The target is the pleckstrin homology (PH) domain of human Citron Rho-interacting kinase. The site considered here lies mainly along the domain's C-terminal helix, with contributions from its N-terminus and a neighbouring loop.

Target sequence: SLHLEGWMKVPRNNKRGQQGWDRKYIVLEGSKVLIYDNEAREAGQRPVEEFELCLPDGDVSIHGAVGASELANTAKADVPYILKMESHPHTTCWPGRTLYLLAPSFPDKQRWVTALESVVA

The binder is a nanobody, with three complementarity-determining regions (CDRs) on a supporting framework.

Starting sequence: EVQLVESGGGLVQPGGSLTLSCAASGFTVSDYIMAWYRQAPGKKRELVAGIFNDASTLYDDSVKGRFTISRDNAKNSVYLQMNSLRAEDTAVYYCARLKPPYSDNSKTVWGQGTLVTVSS

Modelled complex:
Amino acid sequence: SLHLEGWMKVPRNNKRGQQGWDRKYIVLEGSKVLIYDNEAREAGQRPVEEFELCLPDGDVSIHGAVGASELANTAKADVPYILKMESHPHTTCWPGRTLYLLAPSFPDKQRWVTALESVVA
Amino acid sequence: EVQLVESGGGLVQPGGSLTLSCAASGFTVSDYIMAWYRQAPGKKRELVAGIFNDASTLYDDSVKGRFTISRDNAKNSVYLQMNSLRAEDTAVYYCARLKPPYSDNSKTVWGQGTLVTVSS
């Protein structure tokens, strides 16, 4: 199985829509993506969110390019560093929704896209 | 014409070592993400190791500390040094030039594969 972990930003949403980005610690472990508020997993902290990528009747797509019009409140300079995961229905954690991740660097984005595509292939 | 030609596979005892080579033609290896995949009987093809444009690397957990991916830009080649081999490493190994993560109109290019058998 692949393992990759690091800080990335995720969309901050409220009742008025996407209002920016929050820094989260993202872990790829086997076929799961885990999102934490901090790095202190050794203290028994549970992830804030958990996504299974390889459900039998699920369909997860990884995209290394996103359009600027897909996101609100996002700097144009950040768009090249954004990847998205699309989960079509029947995942336990995110049915029918898109998760955007803003990587801290171009090499980090490349590593994450490569790893995620390998898992869902 | 883009081609990847693997070599170096064979039969080796557990605990042994092999070096796989991938000679590339028709493109420059340092311009792409290059990778080794493997496929054991009855299993899907899985990523073993990758080497990125900036020379950083990524490894499957099962091979970390035992396998090393590298490239030689002068020879336009990519290598996989496999040490401390185990029976579960038995597979056909494929060199790959991965599609760029930012392109929808490119495809991964695969080599023909080279068989590695780890057996006593």

All structures and effects on binding described here are computational predictions, with no experimental measurement behind them. Residues are numbered sequentially along each chain, not by an antibody convention.

In the starting model, the binder's CDR2 lies against the target helix from Pro107 to Ala115, while CDR3 reaches the target's Phe106, Val113 and Glu117. Framework residues meet the target's Ser1, Leu2 and Ser118. Each variant makes one replacement in the template, the best design so far, and is compared with it.

## Position 56 in CDR2

Replacing the binder's Ser56 with Gln is predicted to be tolerated. Serine only grazes the target's Arg111, whereas the longer glutamine lies against it and forms a hydrogen bond. The binder's Pro101 also gains contact with the target's Gln110. These additions bring no clear benefit, and the template keeps serine.

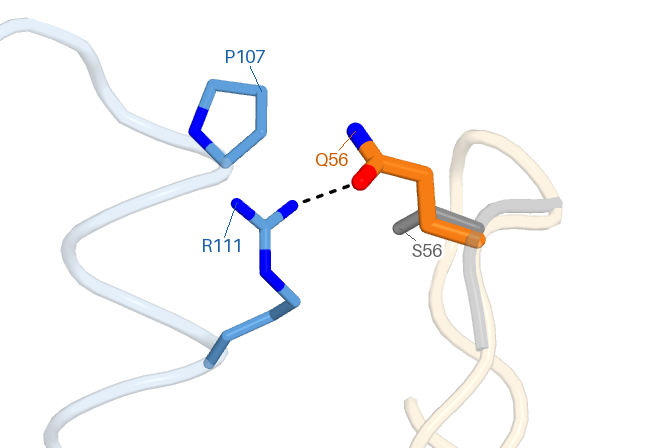
Ser56 to Gln, with the old side chain in gray, the new one in orange and the target's Pro107 and Arg111 in blue. Here and below, any dashes link polar atoms that lie close in one sampled model; the text follows the consensus of the predictions, so the two can differ.

## Position 98 in CDR3

Leu98 to Ile comes out far behind in the prediction. Leucine makes only marginal contact with the target's Thr114, yet the isoleucine variant cannot be placed on the target with confidence. Branching next to the backbone might disturb the loop, but the contacts do not explain the result.

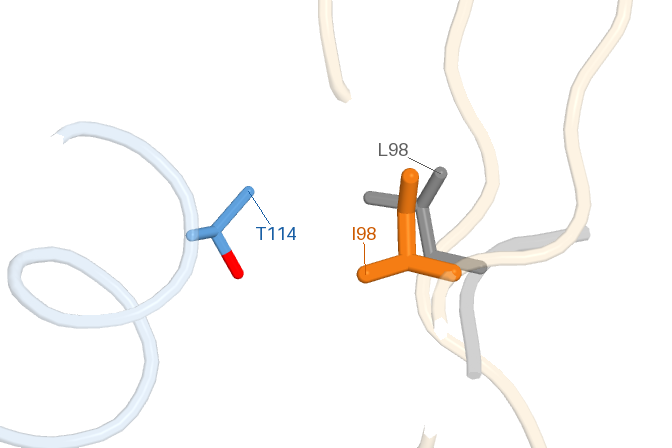
Leu98 to Ile, beside the target's Thr114.

## Position 57 in CDR2

Thr57 to Val leaves the prediction about level. Threonine brushes the target's Arg111, while valine has no persistent contact. Elsewhere, the binder's Ile33 and Pro101 settle against the target's Gln110, and its Asp54 forms a salt bridge with Arg111. With no net gain, Thr57 stays.

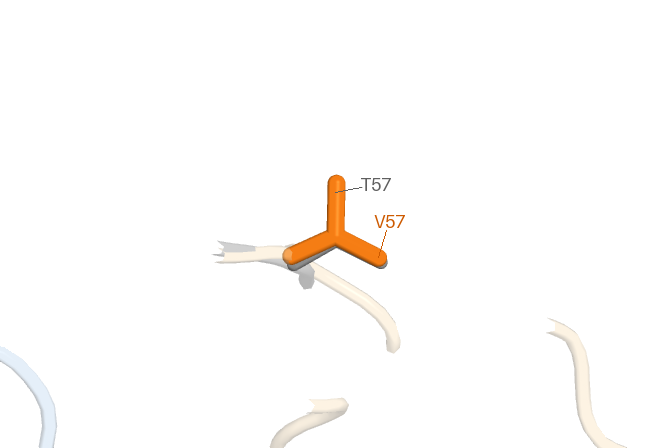
Thr57 to Val, with no target residue near enough to be drawn.

## Position 102 in CDR3

Tyr102 to Asp is predicted to be advantageous. Tyrosine rests against the target's Phe106, whereas the smaller aspartate only skims Gly64, Ala65, Phe106 and Lys109. The binder's Ile33 and Pro101 gain contact with the target's Gln110, and its Asp54 pairs with Arg111.

The same gains accompany Thr57 to Val without benefit, so they are unlikely to be the whole explanation. Reduced bulk, or a negative charge near the target's Lys109, may help. This variant becomes the template.

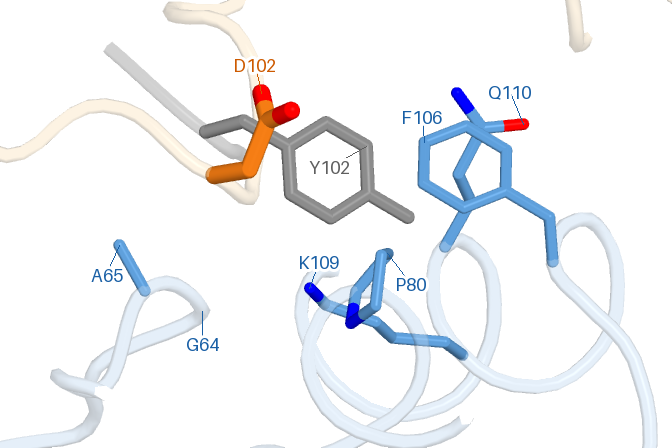
Tyr102 to Asp, among target residues including Gly64, Ala65, Phe106 and Lys109.

## Position 101 in CDR3

Pro101 to Val comes out ahead in the prediction. Like proline, valine forms a backbone-to-backbone hydrogen bond with the target's Gly64 and contacts Gln110 and Val113, but it also reaches Phe106 and Lys109. Its compact, branched side chain probably fits this patch of the helix more fully. The binder also gains packing between its Leu58 and the target's Leu2, and a hydrogen bond from its Asp61 to Ser1. Val101 is carried forward.

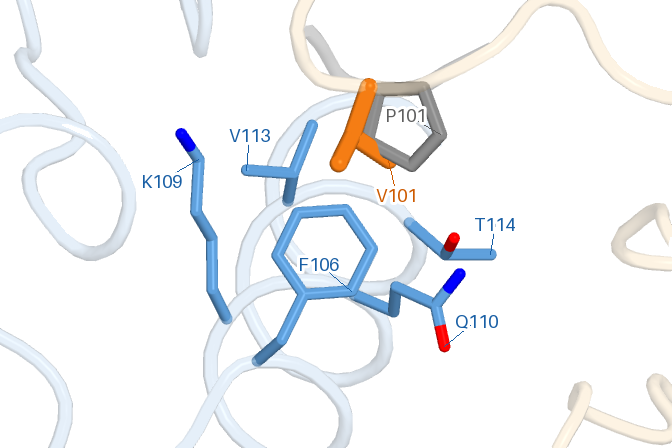
Pro101 to Val, with the target's Phe106, Lys109, Gln110 and Val113.

## Position 104 in CDR3

Asp104 to Val is predicted to be tolerated. Either side chain makes only glancing contact with the target's Ala65, suggesting that charge matters little at this edge of the interface. The template retains aspartate.

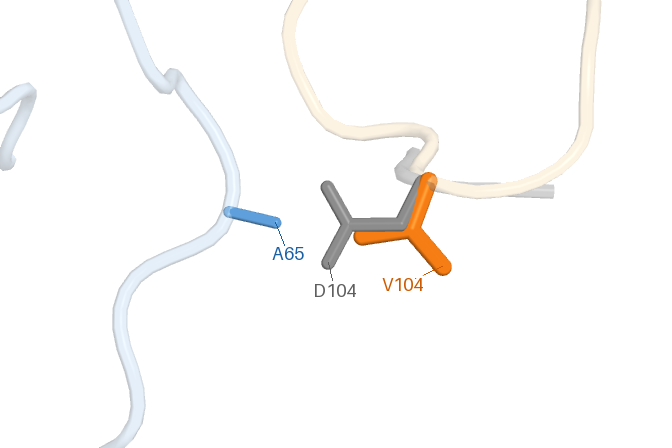
Asp104 to Val, near the target's Ala65.

## Position 99 in CDR3

With Lys99 to Arg, the prediction is essentially unchanged. In the current template, lysine only just reaches the target's Glu117, while arginine forms a salt bridge with it. Both place a positive charge near this acidic residue, which may be why they fare alike. Lysine stays.

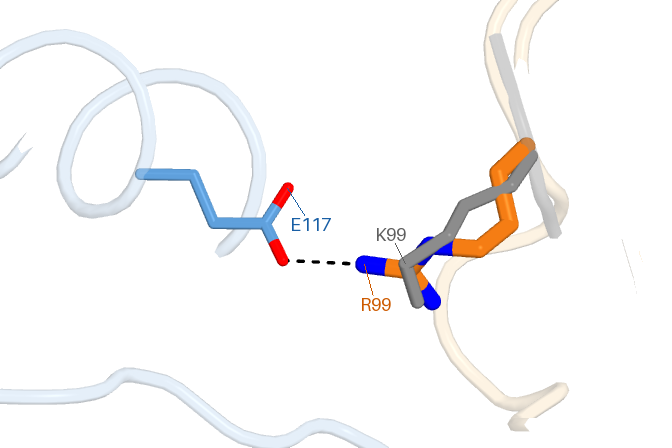
Lys99 to Arg, beside the target's Glu117.

## An aromatic ring at position 101

Val101 to Phe is predicted to be damaging. Phenylalanine contacts the target's Gly64, Lys109, Gln110 and Val113, but the backbone hydrogen bond to Gly64 disappears. Neither this residue nor the binder's Asp102 now rests against the target's Phe106. The ring seems too large to let the loop sit as it does with valine.

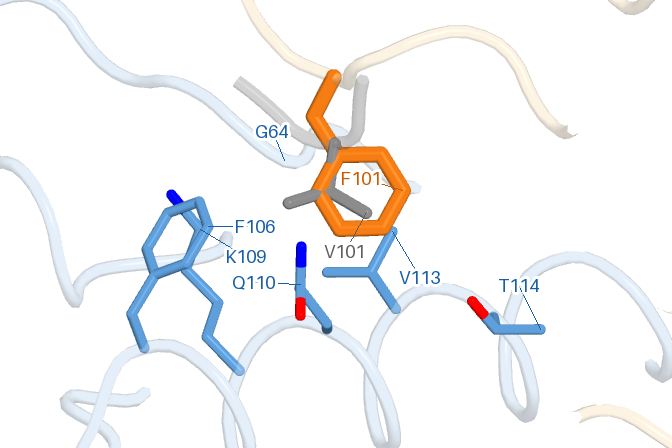
Val101 to Phe, with the target's Gly64, Phe106, Lys109, Gln110 and Val113.

## A hydroxyl group at position 101

Val101 to Thr comes out behind in the prediction. Threonine keeps contact with the target's Gln110 and Val113 but loses Phe106, Lys109 and the backbone bond to Gly64. In the binder's CDR2, Asn53 loses its hydrogen bond to Gln110, and Asp54 its salt bridge with Arg111. Because threonine is close to valine in shape, the comparison suggests that nonpolar character matters here as well as size. Valine remains.

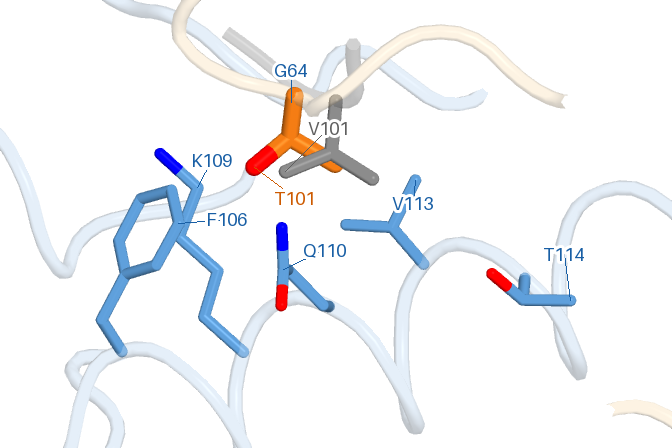
Val101 to Thr, among the target's Gly64, Phe106, Lys109, Gln110 and Val113.

## Histidine at position 98

Leu98 to His is predicted to be tolerated. Histidine exchanges leucine's faint contact with the target's Thr114 for a hydrogen bond to Glu117, while the binder's Asp102 loses its packing against Phe106. Gain and loss may offset each other, and the template is unchanged.

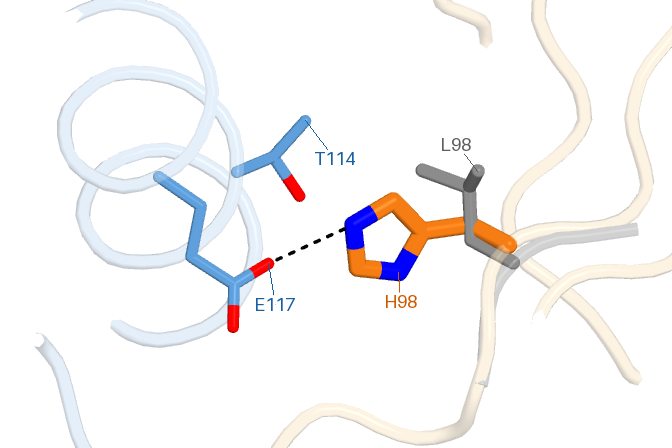
Leu98 to His, with the target's Thr114 and Glu117.

## Isoleucine at position 99

Lys99 to Ile is predicted to be severely damaging. Whereas lysine lies just within reach of the target's Glu117, isoleucine makes no lasting contact, and the binder shifts. Its Lys44 loses a hydrogen bond to the backbone of the target's Ala121, and its Val101 loses both the Gly64 bond and the Phe106 contact. Given that arginine is tolerated, a long, positively charged side chain here probably helps orient the binder.

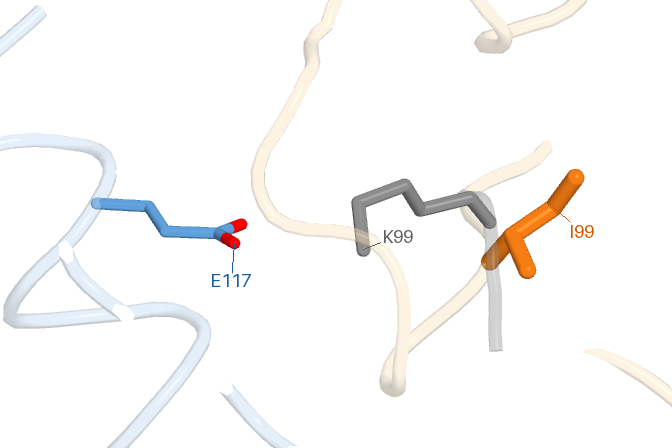
Lys99 to Ile, shown with the target's Glu117.

## Position 52 in CDR2

Phe52 to Asn falls behind the template in the prediction. The phenyl ring spans the target's Gln110, Arg111 and Thr114, while asparagine contacts only Thr114, to which it hydrogen bonds. The binder repositions: its Ile33 moves from Gln110 to Thr114 and Glu117, and its Tyr37 bonds to the backbone of the target's Ser118. Its Lys44 and Asn53 lose their hydrogen bonds. The new contacts apparently cannot replace the ring's broad coverage.

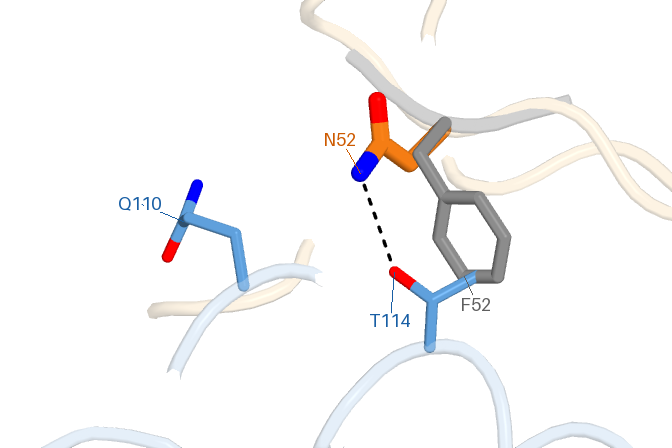
Phe52 to Asn near the target's Gln110 and Thr114, with the old binder laid onto the new pose.

## Position 100 in CDR3

Pro100 to Asp comes out about even in the prediction. Neither residue engages the target consistently, and the loop seems not to depend on proline's rigidity at this point. The template keeps Pro100.

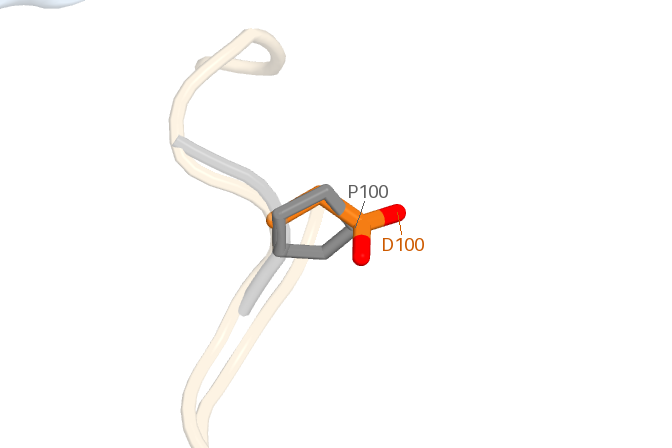
Pro100 to Asp, with no target residue close enough to show.

## Proline at position 98

Leu98 to Pro is predicted to be tolerated, and is not carried forward. The light contact with the target's Thr114 disappears, as does the bond from the binder's Lys44 to Ala121, while its Ser56 gains packing against Arg111. Since both histidine and proline are accepted, the isoleucine result is unlikely to reflect a need for leucine itself.

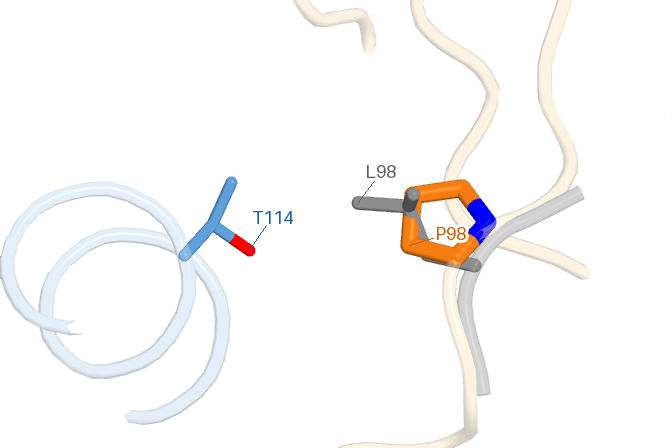
Leu98 to Pro, shown with the target's Thr114.

## Position 33 in CDR1

The prediction puts Ile33 to His far behind. Histidine preserves isoleucine's contact with the target's Gln110 and adds a hydrogen bond to it. However, the binder's Asn53 loses its own bond to Gln110, and its Asp54 loses the salt bridge with Arg111. The polar ring may compete for Gln110 and unsettle the neighbouring CDR2. Isoleucine stays.

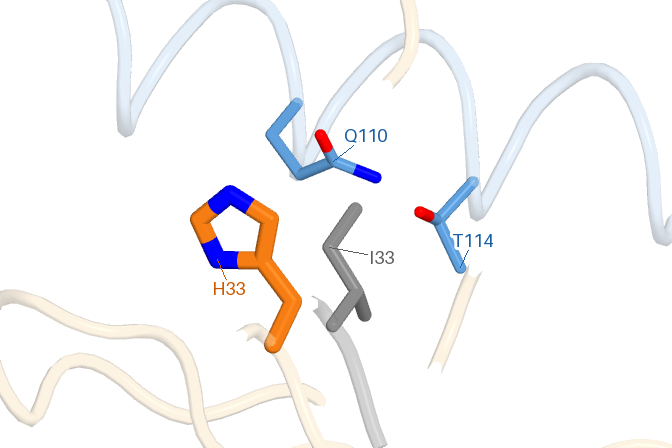
Ile33 to His, beside the target's Gln110 and Thr114.

## Tyrosine at position 104

Asp104 to Tyr makes no appreciable difference to the prediction. Tyrosine lies against the target's Ala65, which aspartate only grazes. Together with the valine variant, this suggests a permissive position where added contact counts for little. Asp104 is retained.

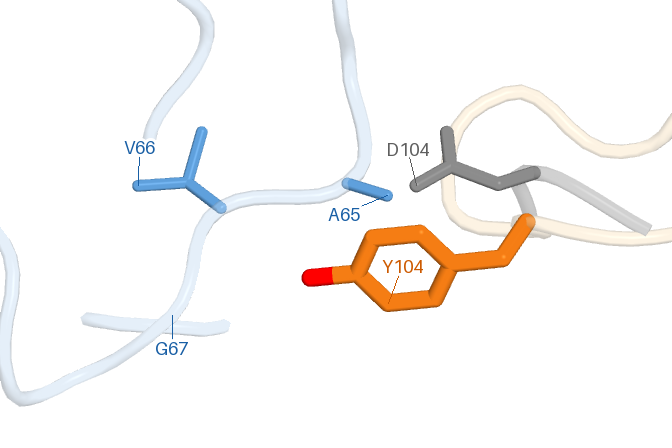
Asp104 to Tyr, alongside the target's Ala65, Val66 and Gly67.

## Histidine at position 52

Phe52 to His is predicted to be strongly damaging. Histidine hydrogen bonds to the target's Gln110 and Thr114, but of phenylalanine's packing it keeps only that with Gln110. The binder shifts, bringing its Ile33 and Leu58 against Thr114 and bonding its Tyr37 to the Ser118 backbone. Ile33 leaves Gln110, and the binder's Lys44 and Asn53 lose their hydrogen bonds. As with asparagine, polar contacts appear to be a poor substitute for a broad nonpolar face.

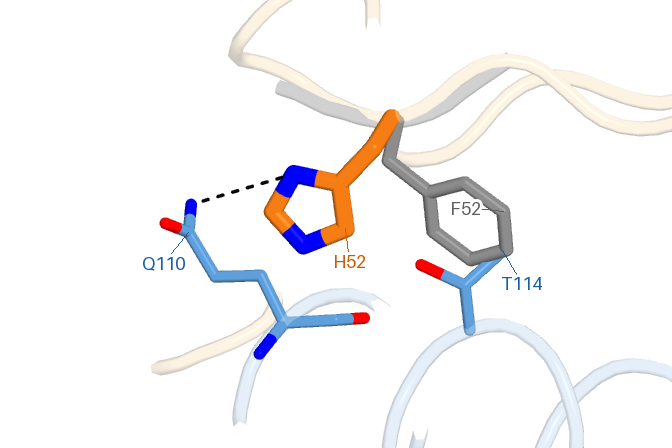
Phe52 to His near the target's Gln110 and Thr114, with the old binder superimposed on the new pose.

## Position 53 in CDR2

Asn53 to Pro is predicted to be advantageous. Asparagine's hydrogen bond to the target's Gln110 gives way to packing against the same residue, and the binder's Ser56 gains contact with Arg111. Proline restricts the backbone and may hold CDR2 in a shape that suits the helix. The replacement is kept.

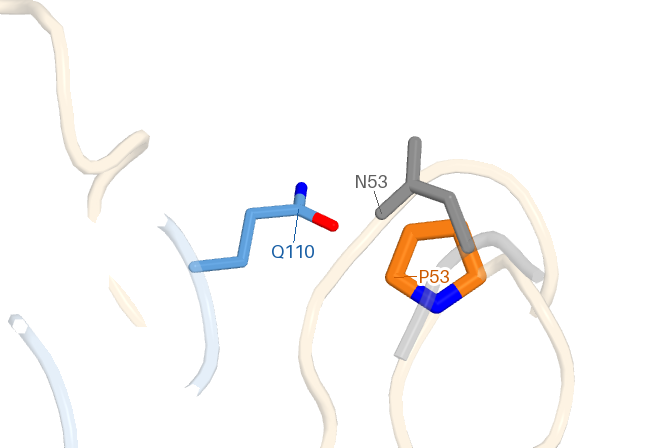
Asn53 to Pro, beside the target's Gln110.

## The resulting design

The best design combines Tyr102 to Asp, Pro101 to Val and Asn53 to Pro. It comes out far ahead of the starting design in the prediction, and its interface is modelled with confidence.

Final sequence: EVQLVESGGGLVQPGGSLTLSCAASGFTVSDYIMAWYRQAPGKKRELVAGIFPDASTLYDDSVKGRFTISRDNAKNSVYLQMNSLRAEDTAVYYCARLKPVDSDNSKTVWGQGTLVTVSS

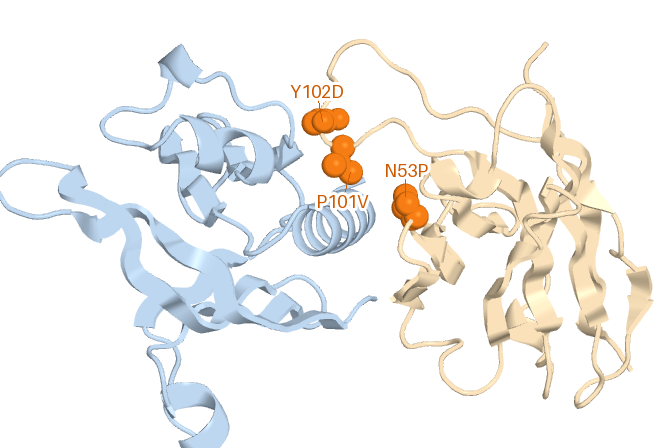
The final complex, with the target in pale blue, the binder in pale orange and the side chains that differ from the start as orange spheres.

The predictions favor a binder that covers the target helix around Gln110 with well-fitting nonpolar side chains: isoleucine at 33, phenylalanine at 52, proline at 53 and valine at 101. Complementary charges flank this core, with the binder's Asp54 facing the target's Arg111, and lysine or arginine at 99 facing Glu117. Aspartate is preferred to tyrosine at 102, beside the target's Phe106. The binder's Lys44, Leu47, Leu58, Asp60 and Asp61 extend the interface to the ends of the target chain, while positions 56, 57, 100 and 104 tolerate the replacements tried.

The predictions disfavor histidine at 33, polar replacements at 52, a bulky or polar side chain in place of Val101, and isoleucine at 98 or 99. Against this target, they reward preserving the fit along the helix over adding hydrogen bonds.